Q: The target is a DUF222 domain-containing protein from Streptosporangiales.

Target sequence: MTYAELHALVEAADQNARRVVAQAALLLDLRGRQLSALRNTYPAWDIGHQGDPSGVLWWIAELRQPVTPELVAAGVSRMIRREDAIALAATLAWQTALLHTVRPVL

Starting nanobody, numbered sequentially along the chain: QVQLQESGGGSVQAGGSLRLSCVASGSTSSILSTDWYRQAPGKQRELVAGISTDGNTMYGDFVKGRFTISRDNAKNTVYLQMDSLKPEDTAVYYCAALVRERGGQYNWYWGHGTQVTVSS

Predicted structure:
């Protein structure tokens, strides 16, 4: 390996490190936009995210209203946990539809 | 505060079964989900199974139907039934609880772990 080849390798490694940092920043920004979109779309749910002890990030939704026996019978969940925002959105769409089919008890 | 106590670990031959128990105490009404994690020496901790307060379950891909998580709400206990055990299942198994704290933040509580050893 020549001296010039070594310098090129070091420069390529530096460029890769900067690219990885830029990608991480974009992913964090995406996470924030996904959270805002979910919260705006599904106001009946208290939505957040939390890392678990293994390092996996979970997306979490909790129903803001009490889960009555009627809601349980309809298949409504008090808490939903999914591995990504898209999976959570799909579940919330279905769960919110169930909420709309159940008449409130007065 | 939530405290978790694991039990049921031990040594078993390959193909055998064990049932792990996790008893929760303290502010247990704040628990959203109770999970089992495992960690073998030199490996990352990984999710084995989880059960939500609603009874919804999830499993790690490596489980492939061999383990079953369940709960007894009256006893504040979550069980992990482990069948068809393999030497690769040898690890310390940890119970962990996802809690919604006062103030709205999430926190994890977890126990000391219980050793599971599967010999060929």
């Amino acid at each position: 390996m020549t001296y010039a080849e070594l310098h090129a390798l070091v420069e390529a490694a530096d460029q890769n490190a900067r690219r990885v940092v830029a990608q991480a920043a974009l992913l964090l920004d995406l996470r924030g936009r996904q959270l805002s979109a979910l919260r705006n779309t599904y106001p009946a749910w208290d939505i957040g995210h939390q890392g678990d002890p293994s390092g996996v990030l979970w997306w979490i939704a909790e129903l803001r209203q009490p889960v009555t026996p009627e809601l349980v019978a309809a298949g409504v969940s008090r808490m939903i946990r999914r591995e990504d925002a898209i999976a959570l959105a799909a579940t919330l769409a279905w769960q919110t539809a169930l909420l709309h089919t159940v008449r409130p008890v007065l | 505060q939530v405290q978790l106590q694991e039990s049921g670990g031990g040594s078993v031959q390959a193909g055998g079964s064990l049932r792990l128990s996790c008893v929760a105490s303290g502010s247990t009404s704040s628990i959203l989900s109770t999970d089992w994690y495992r960690q073998a020496p030199g490996k990352q901790r990984e999710l084995v199974a989880g059960i939500s307060t609603d009874g919804n379950t999830m499993y790690g891909d490596f489980v492939k139907g061999r383990f079953t998580i369940s709960r007894d709400n009256a006893k504040n206990t979550v069980y992990l039934q482990m069948d068809s055990l393999k030497p690769e299942d040898t690890a310390v198994y940890y119970c962990a609880a996802l809690v919604r704290e006062r103030g709205g933040q999430y926190n994890w509580y977890w126990g000391h772990g219980t050793q599971v050893t599967v010999s060929s």

A: All structures and binding effects here are model predictions, and experiments might show something different.

Q: The nanobody's D35, in CDR1, forms a salt bridge with target R81. What does D35->N do?

A: It is predicted to destabilize the complex severely, leaving no reliable pose. Asparagine keeps the shape of aspartate but lacks its charge, so the charge pairing with R81 is probably an anchor.

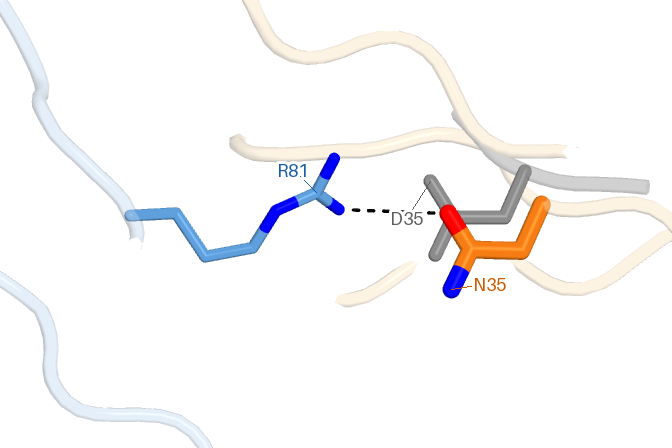
D35->N beside target R81, with the old side chain gray, the new one orange and target residues blue. The close-ups each come from a single predicted structure, whose polar contacts are dashed; the description keeps to bonds found in a majority of the models.

Q: D54 in CDR2 lies against target S77 and R78 and hydrogen-bonds to the backbone of R78 and M79. W108 in CDR3 covers target D52 and P53 and bonds to the G51 backbone. What about D54->A with W108->S?

A: This variant ranks far worse, and its placement is uncertain. Both mutations shorten side chains that make hydrogen bonds, so either could be responsible.

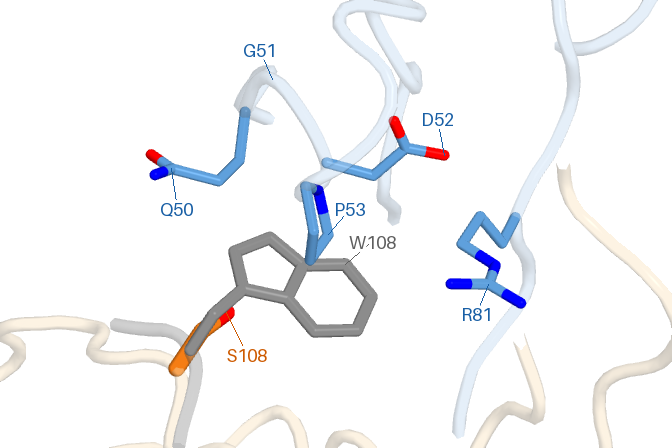
W108->S, laid onto the earlier design's pose, near target Q50, G51, D52, P53 and R81.

Q: Y106 in CDR3 rests on target Q50 and I60. How does Y106->W fare?

A: The modelled interface improves, and this becomes the working design. Tryptophan contacts target I47, G48 and I60 and hydrogen-bonds to E62, while its backbone bonds to Q50. The larger ring plausibly covers more of these strands. Nanobody T53 also gains contact with target R78.

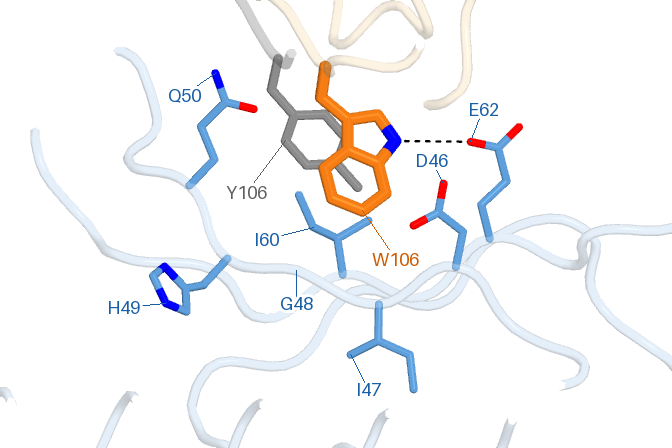
Y106->W among target D46, I47, G48, H49, Q50, I60 and E62.

Q: S52 in CDR2 grazes target M79, and L98 in CDR3 now only brushes target I60. What happens with S52->K and L98->K?

A: The variant is expected to be a much weaker binder, with no dependable pose. Two charges beside hydrophobic side chains may be costly to bury, though their effects cannot be separated.

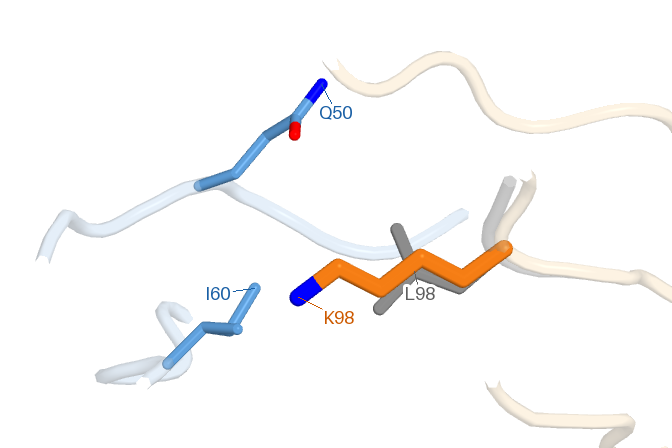
L98->K, laid onto the earlier design's pose, near target Q50 and I60.

Q: The nanobody's M58, in CDR2, leans on target W58 and R81, and W108 still covers the target's G51 to P53. What of M58->E with W108->Q?

A: The modelled interface deteriorates sharply. Glutamate forms salt bridges with target R81 and R82, but glutamine hardly reaches G51 and D52, and nanobody Y37 loses its packing against target D52 and P53. Losing the ring may outweigh the new charge pairs.

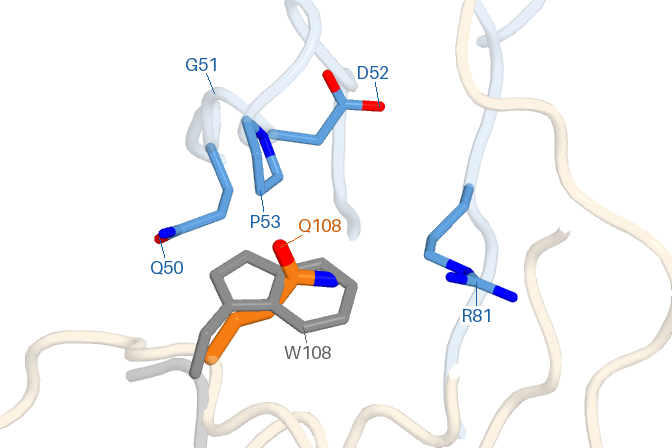
W108->Q near target Q50, G51, D52, P53 and R81.

Q: Neither S30 in CDR1 nor G104 in CDR3 has a lasting target contact. Do S30->F and G104->N matter?

A: The ranking is essentially unchanged, so the working design stays. Phenylalanine finds no partner and asparagine only skims target D46, which probably adds little.

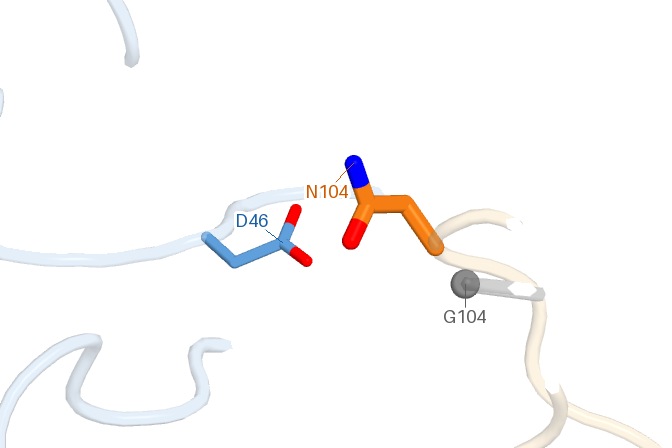
G104->N near target D46.

Q: N56 in CDR2 lightly touches target S77. And N56->V?

A: It ranks about the same and is not kept. Valine makes no persistent contact, suggesting that the light touch is dispensable.

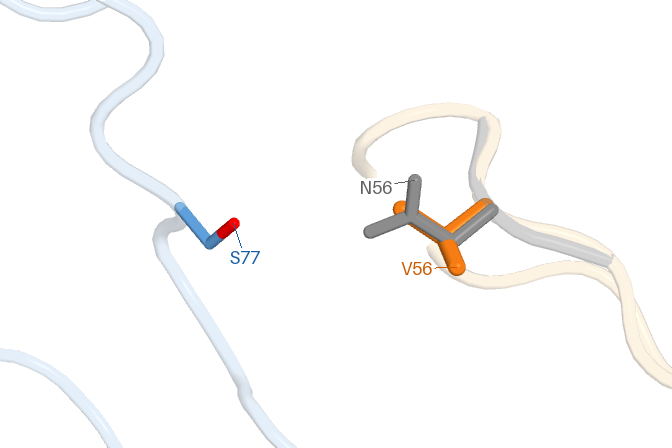
N56->V near target S77.

Q: What if M58->E, replacing the methionine against target W58 and R81, comes with W106->F, replacing the tryptophan that contacts target I47, G48, Q50, I60 and E62?

A: The pair is predicted to stabilize the complex, and both enter the working design. E58 forms a salt bridge with target R81. F106 sits on target G48, I60 and E62 and keeps the backbone bond to Q50, while nanobody L98 gains target M79. Neither mutation can take sole credit, but the result points to W108->Q as the likelier problem in the earlier E58 variant.

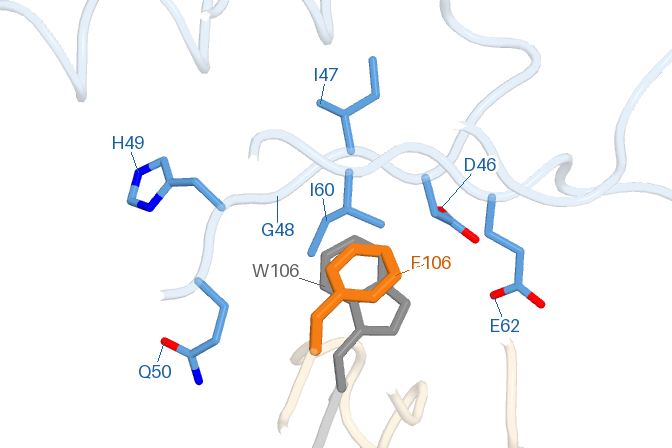
W106->F among target D46, I47, G48, H49, Q50, I60 and E62.

Q: N56 still just reaches target S77. What does N56->S give?

A: A variant that ranks worse. Serine loses the contact, but so did valine without penalty, so that alone is no explanation. Nearby, nanobody T53 and D54 lose contacts with target R78 and S77, hinting that CDR2 shifts.

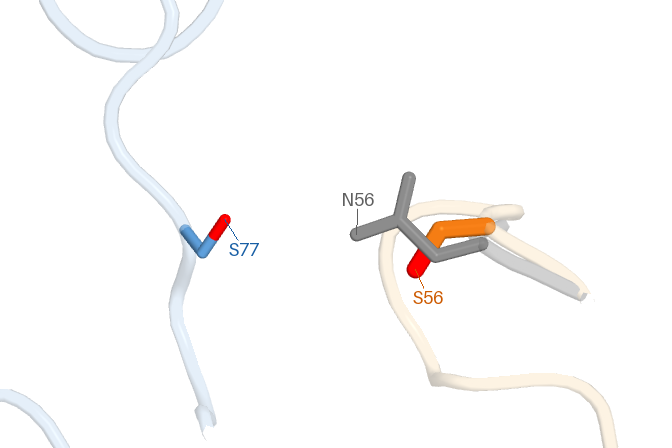
N56->S near target S77.

Q: A96 in CDR3 sits at the edge of target P53. How does A96->L turn out?

A: It is expected to be a weaker binder. Leucine does press against P53, but nanobody W108 loses that proline, L98 loses target M79 and F106 loses target E62. The added bulk seems to displace its neighbors.

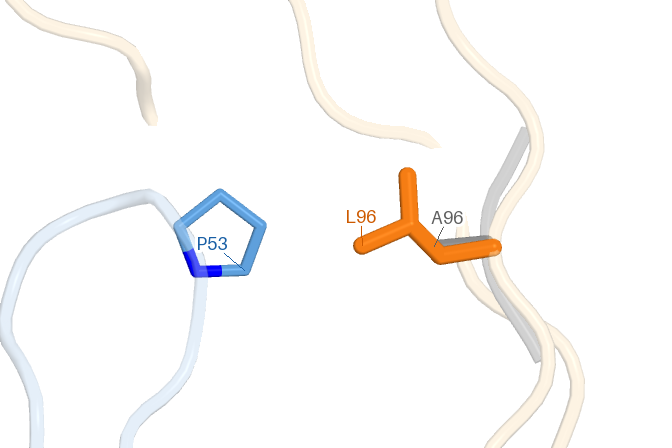
A96->L beside target P53.

Q: G103 in CDR3 has no regular partner, while W108 lies on target Q50, D52, P53 and W58 and bonds to the G51 backbone. What follows from G103->R with W108->F?

A: The variant ranks better and becomes the working design. R103 forms a salt bridge with target D46, which nanobody R100 gives up, and lies against target R64 despite their like charges. The G104 backbone bonds to target R39. F108 covers the same patch as tryptophan without the hydrogen bond, suggesting that the ring matters more than the bond. Either mutation may drive the gain.

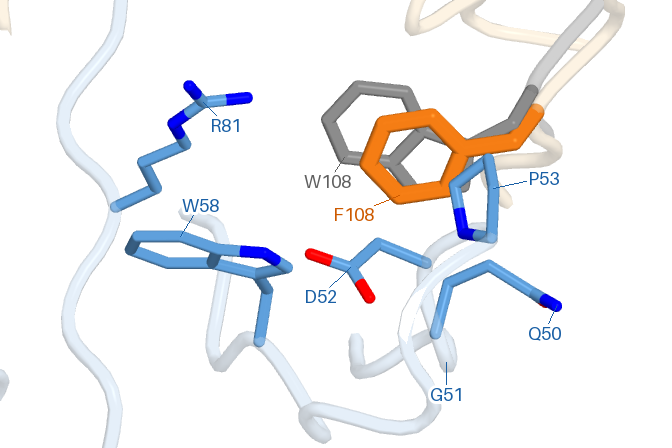
W108->F among target Q50, G51, D52, P53, W58 and R81.

Q: T53 in CDR2 rests against target R78, and F108 spans target Q50 to P53 and W58. What about T53->E with F108->T?

A: The modelled interface deteriorates. Glutamate gains a salt bridge with R78, but threonine retains only a faint contact with Q50, and nanobody Y37 slips off target P53 and S54. Ring loss is again a plausible cause, though it is not isolated.

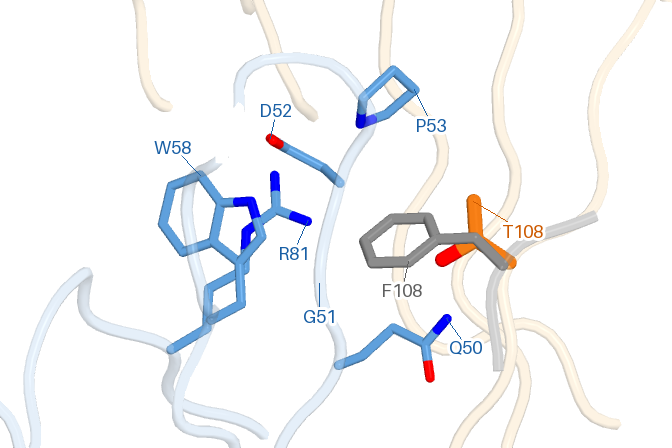
F108->T near target Q50, G51, D52, P53, W58 and R81.

Q: The nanobody's S52 grazes target M79, and R103 pairs with target D46 while touching R64. How do S52->G and R103->W fare?

A: Together they are predicted to destabilize the complex. Tryptophan still contacts D46 and R64 but cannot form the salt bridge. Glycine makes no steady contact, and nanobody D54 loses its bond to the target's M79 backbone. Lost charge pairing or a looser CDR2 could explain it.

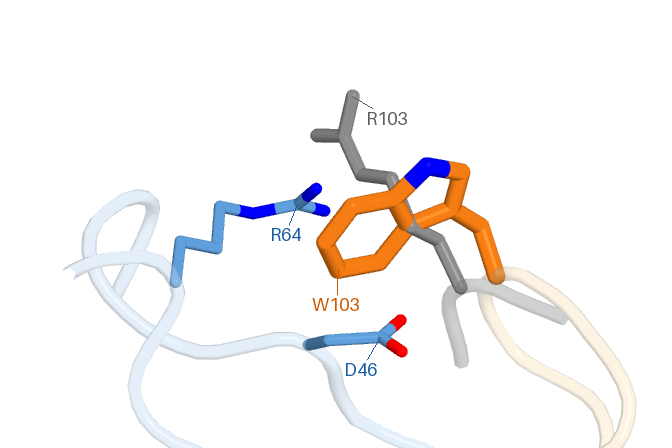
R103->W beside target D46 and R64.

Q: A96 borders target P53, and L98 nestles against target I60 and M79. What do A96->Y and L98->Y do?

A: The variant ranks far worse. Y96 contacts P53, while Y98 trades I60 and M79 for packing and a hydrogen bond with target W58. Framework residues Y37 and R45 lose target S54 and P53, respectively. Two large rings probably crowd this area.

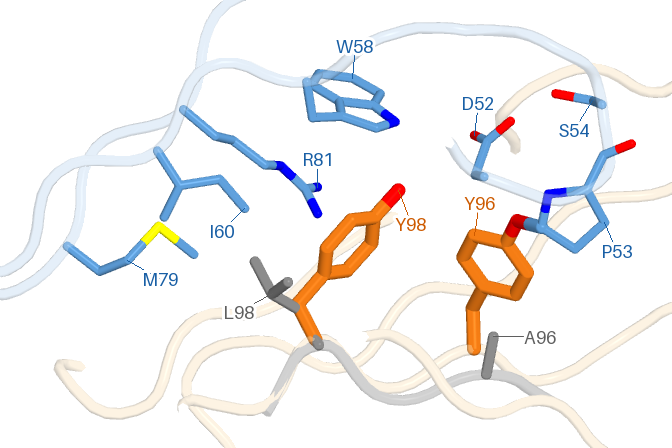
L98->Y and A96->Y near target D52, P53, S54, W58, I60, M79 and R81.

Q: N107 in CDR3 makes a glancing contact with target Q50. What is the effect of N107->D?

A: The predicted stability hardly moves, and the working design stands. Aspartate hydrogen-bonds to Q50, but nanobody Y37 and L98 lose some packing, so gains and losses may cancel.

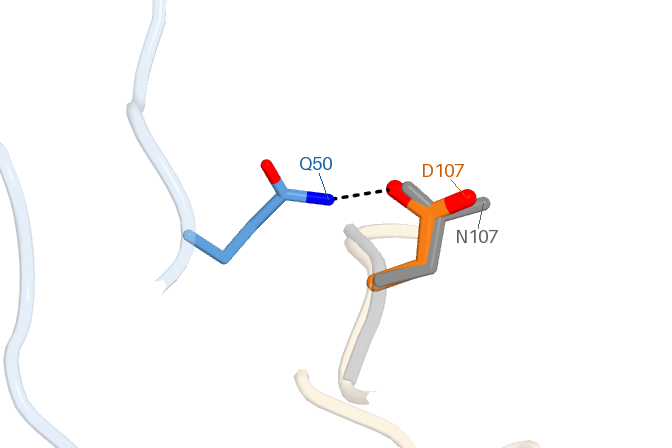
N107->D beside target Q50.

Q: L32 in CDR1 lies against target E62 and M79, and the G104 backbone bonds to target R39. What about L32->D with G104->P?

A: This is expected to be a far weaker binder, and no trustworthy pose emerges. Aspartate would put a negative charge beside E62, and proline restricts the loop's shape. Either could be damaging.

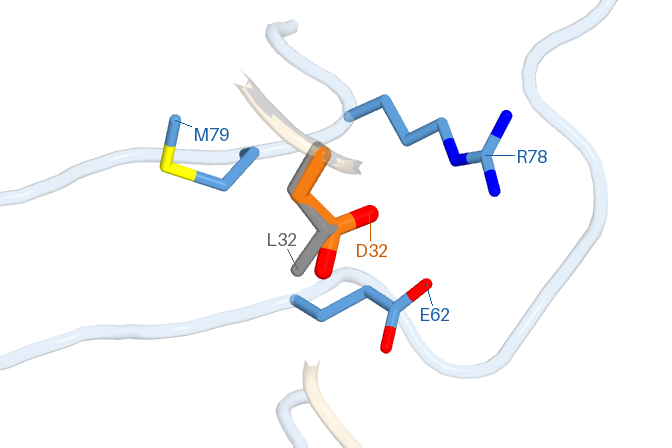
L32->D, laid onto the earlier design's pose, near target E62, R78 and M79.

Q: S33 in CDR1 now only skims target M79 and R81, and R103 has its salt bridge to target D46. How do S33->D and R103->K compare?

A: They rank worse. D33 contacts M79 and pairs with R81, but nanobody E58 loses its own bridge to that arginine, so the acids may compete. Lysine touches D46 without a salt bridge, despite keeping the positive charge.

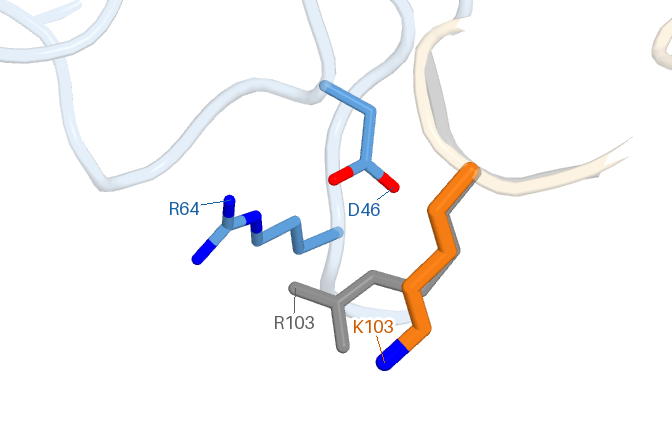
R103->K near target D46 and R64.

Q: From the same serine and arginine, with the same contacts, what about S33->R and R103->H?

A: The modelled interface deteriorates. R33 lies against target M79 and R81, bringing like charges together, and histidine offers target D46 a hydrogen bond in place of the salt bridge. Both changes could contribute.

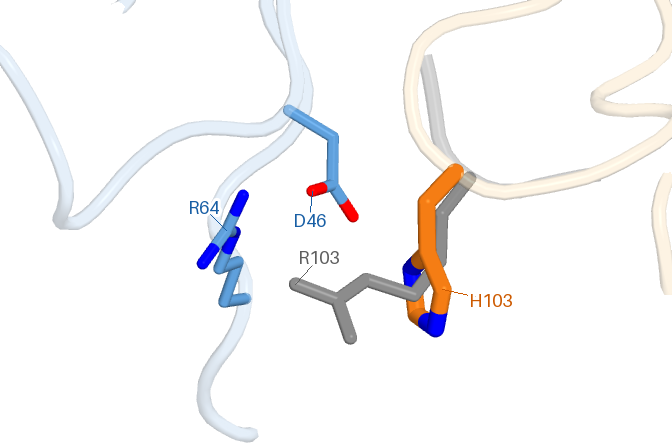
R103->H near target D46 and R64.

Q: What does L32->K do, replacing the leucine against target E62 and M79?

A: It is predicted to destabilize the complex greatly. Lysine keeps both contacts and adds a salt bridge with E62, but nanobody R100 loses its packing on E62 and L98 loses M79. The site appears to prefer a hydrophobic side chain even to a complementary charge.

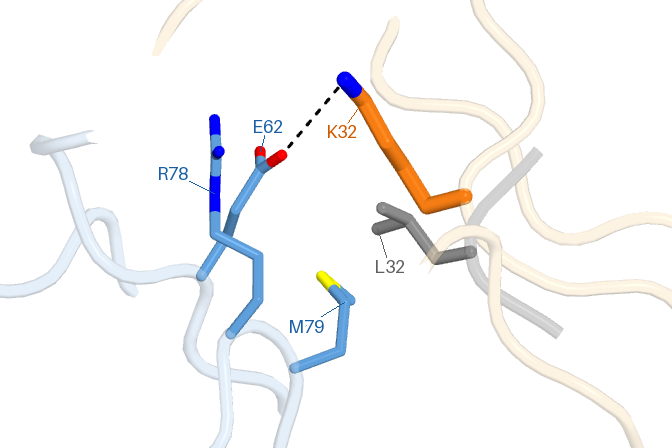
L32->K near target E62, R78 and M79.

Q: Which design is best overall?

A: The one carrying M58->E, G103->R, Y106->F and W108->F. It ranks far better than the start, and its interface is predicted with confidence.

Final sequence: QVQLQESGGGSVQAGGSLRLSCVASGSTSSILSTDWYRQAPGKQRELVAGISTDGNTEYGDFVKGRFTISRDNAKNTVYLQMDSLKPEDTAVYYCAALVRERRGQFNFYWGHGTQVTVSS

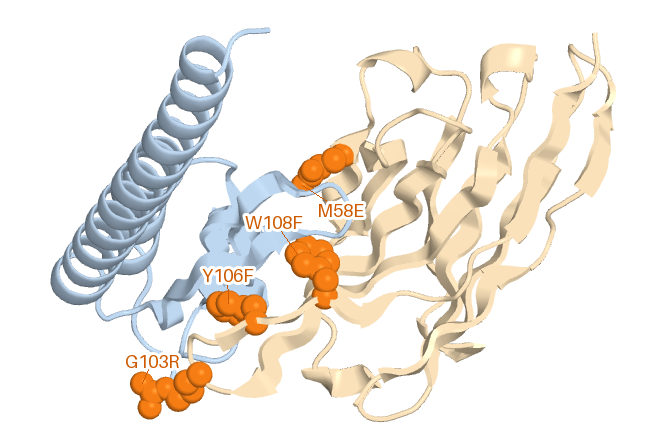
The final complex, with the target pale blue, the nanobody pale orange and side chains that differ from the start as orange spheres.

Q: What does this target want from a binder?

A: The predictions favor an acid at nanobody position 35 facing target R81, with E58 as a second partner. Arginines at 100 and 103 suit target E62 and D46, though the support for R103 comes only from paired mutations. D54 holds the target's R78 and M79 backbone.

They also favor an aromatic ring at 106 over target I60, and another at 108 over target Q50 to P53 and W58, with framework Y37 alongside. Leucines at 32 and 98 suit the surface around target M79, and position 96 does best small.

The changes to avoid are neutralizing D35, putting a charge at 32, crowding 96 and 98, and swapping the ring at 108 for a small or polar side chain. A new salt bridge is no guarantee of a better prediction when existing contacts are lost with it.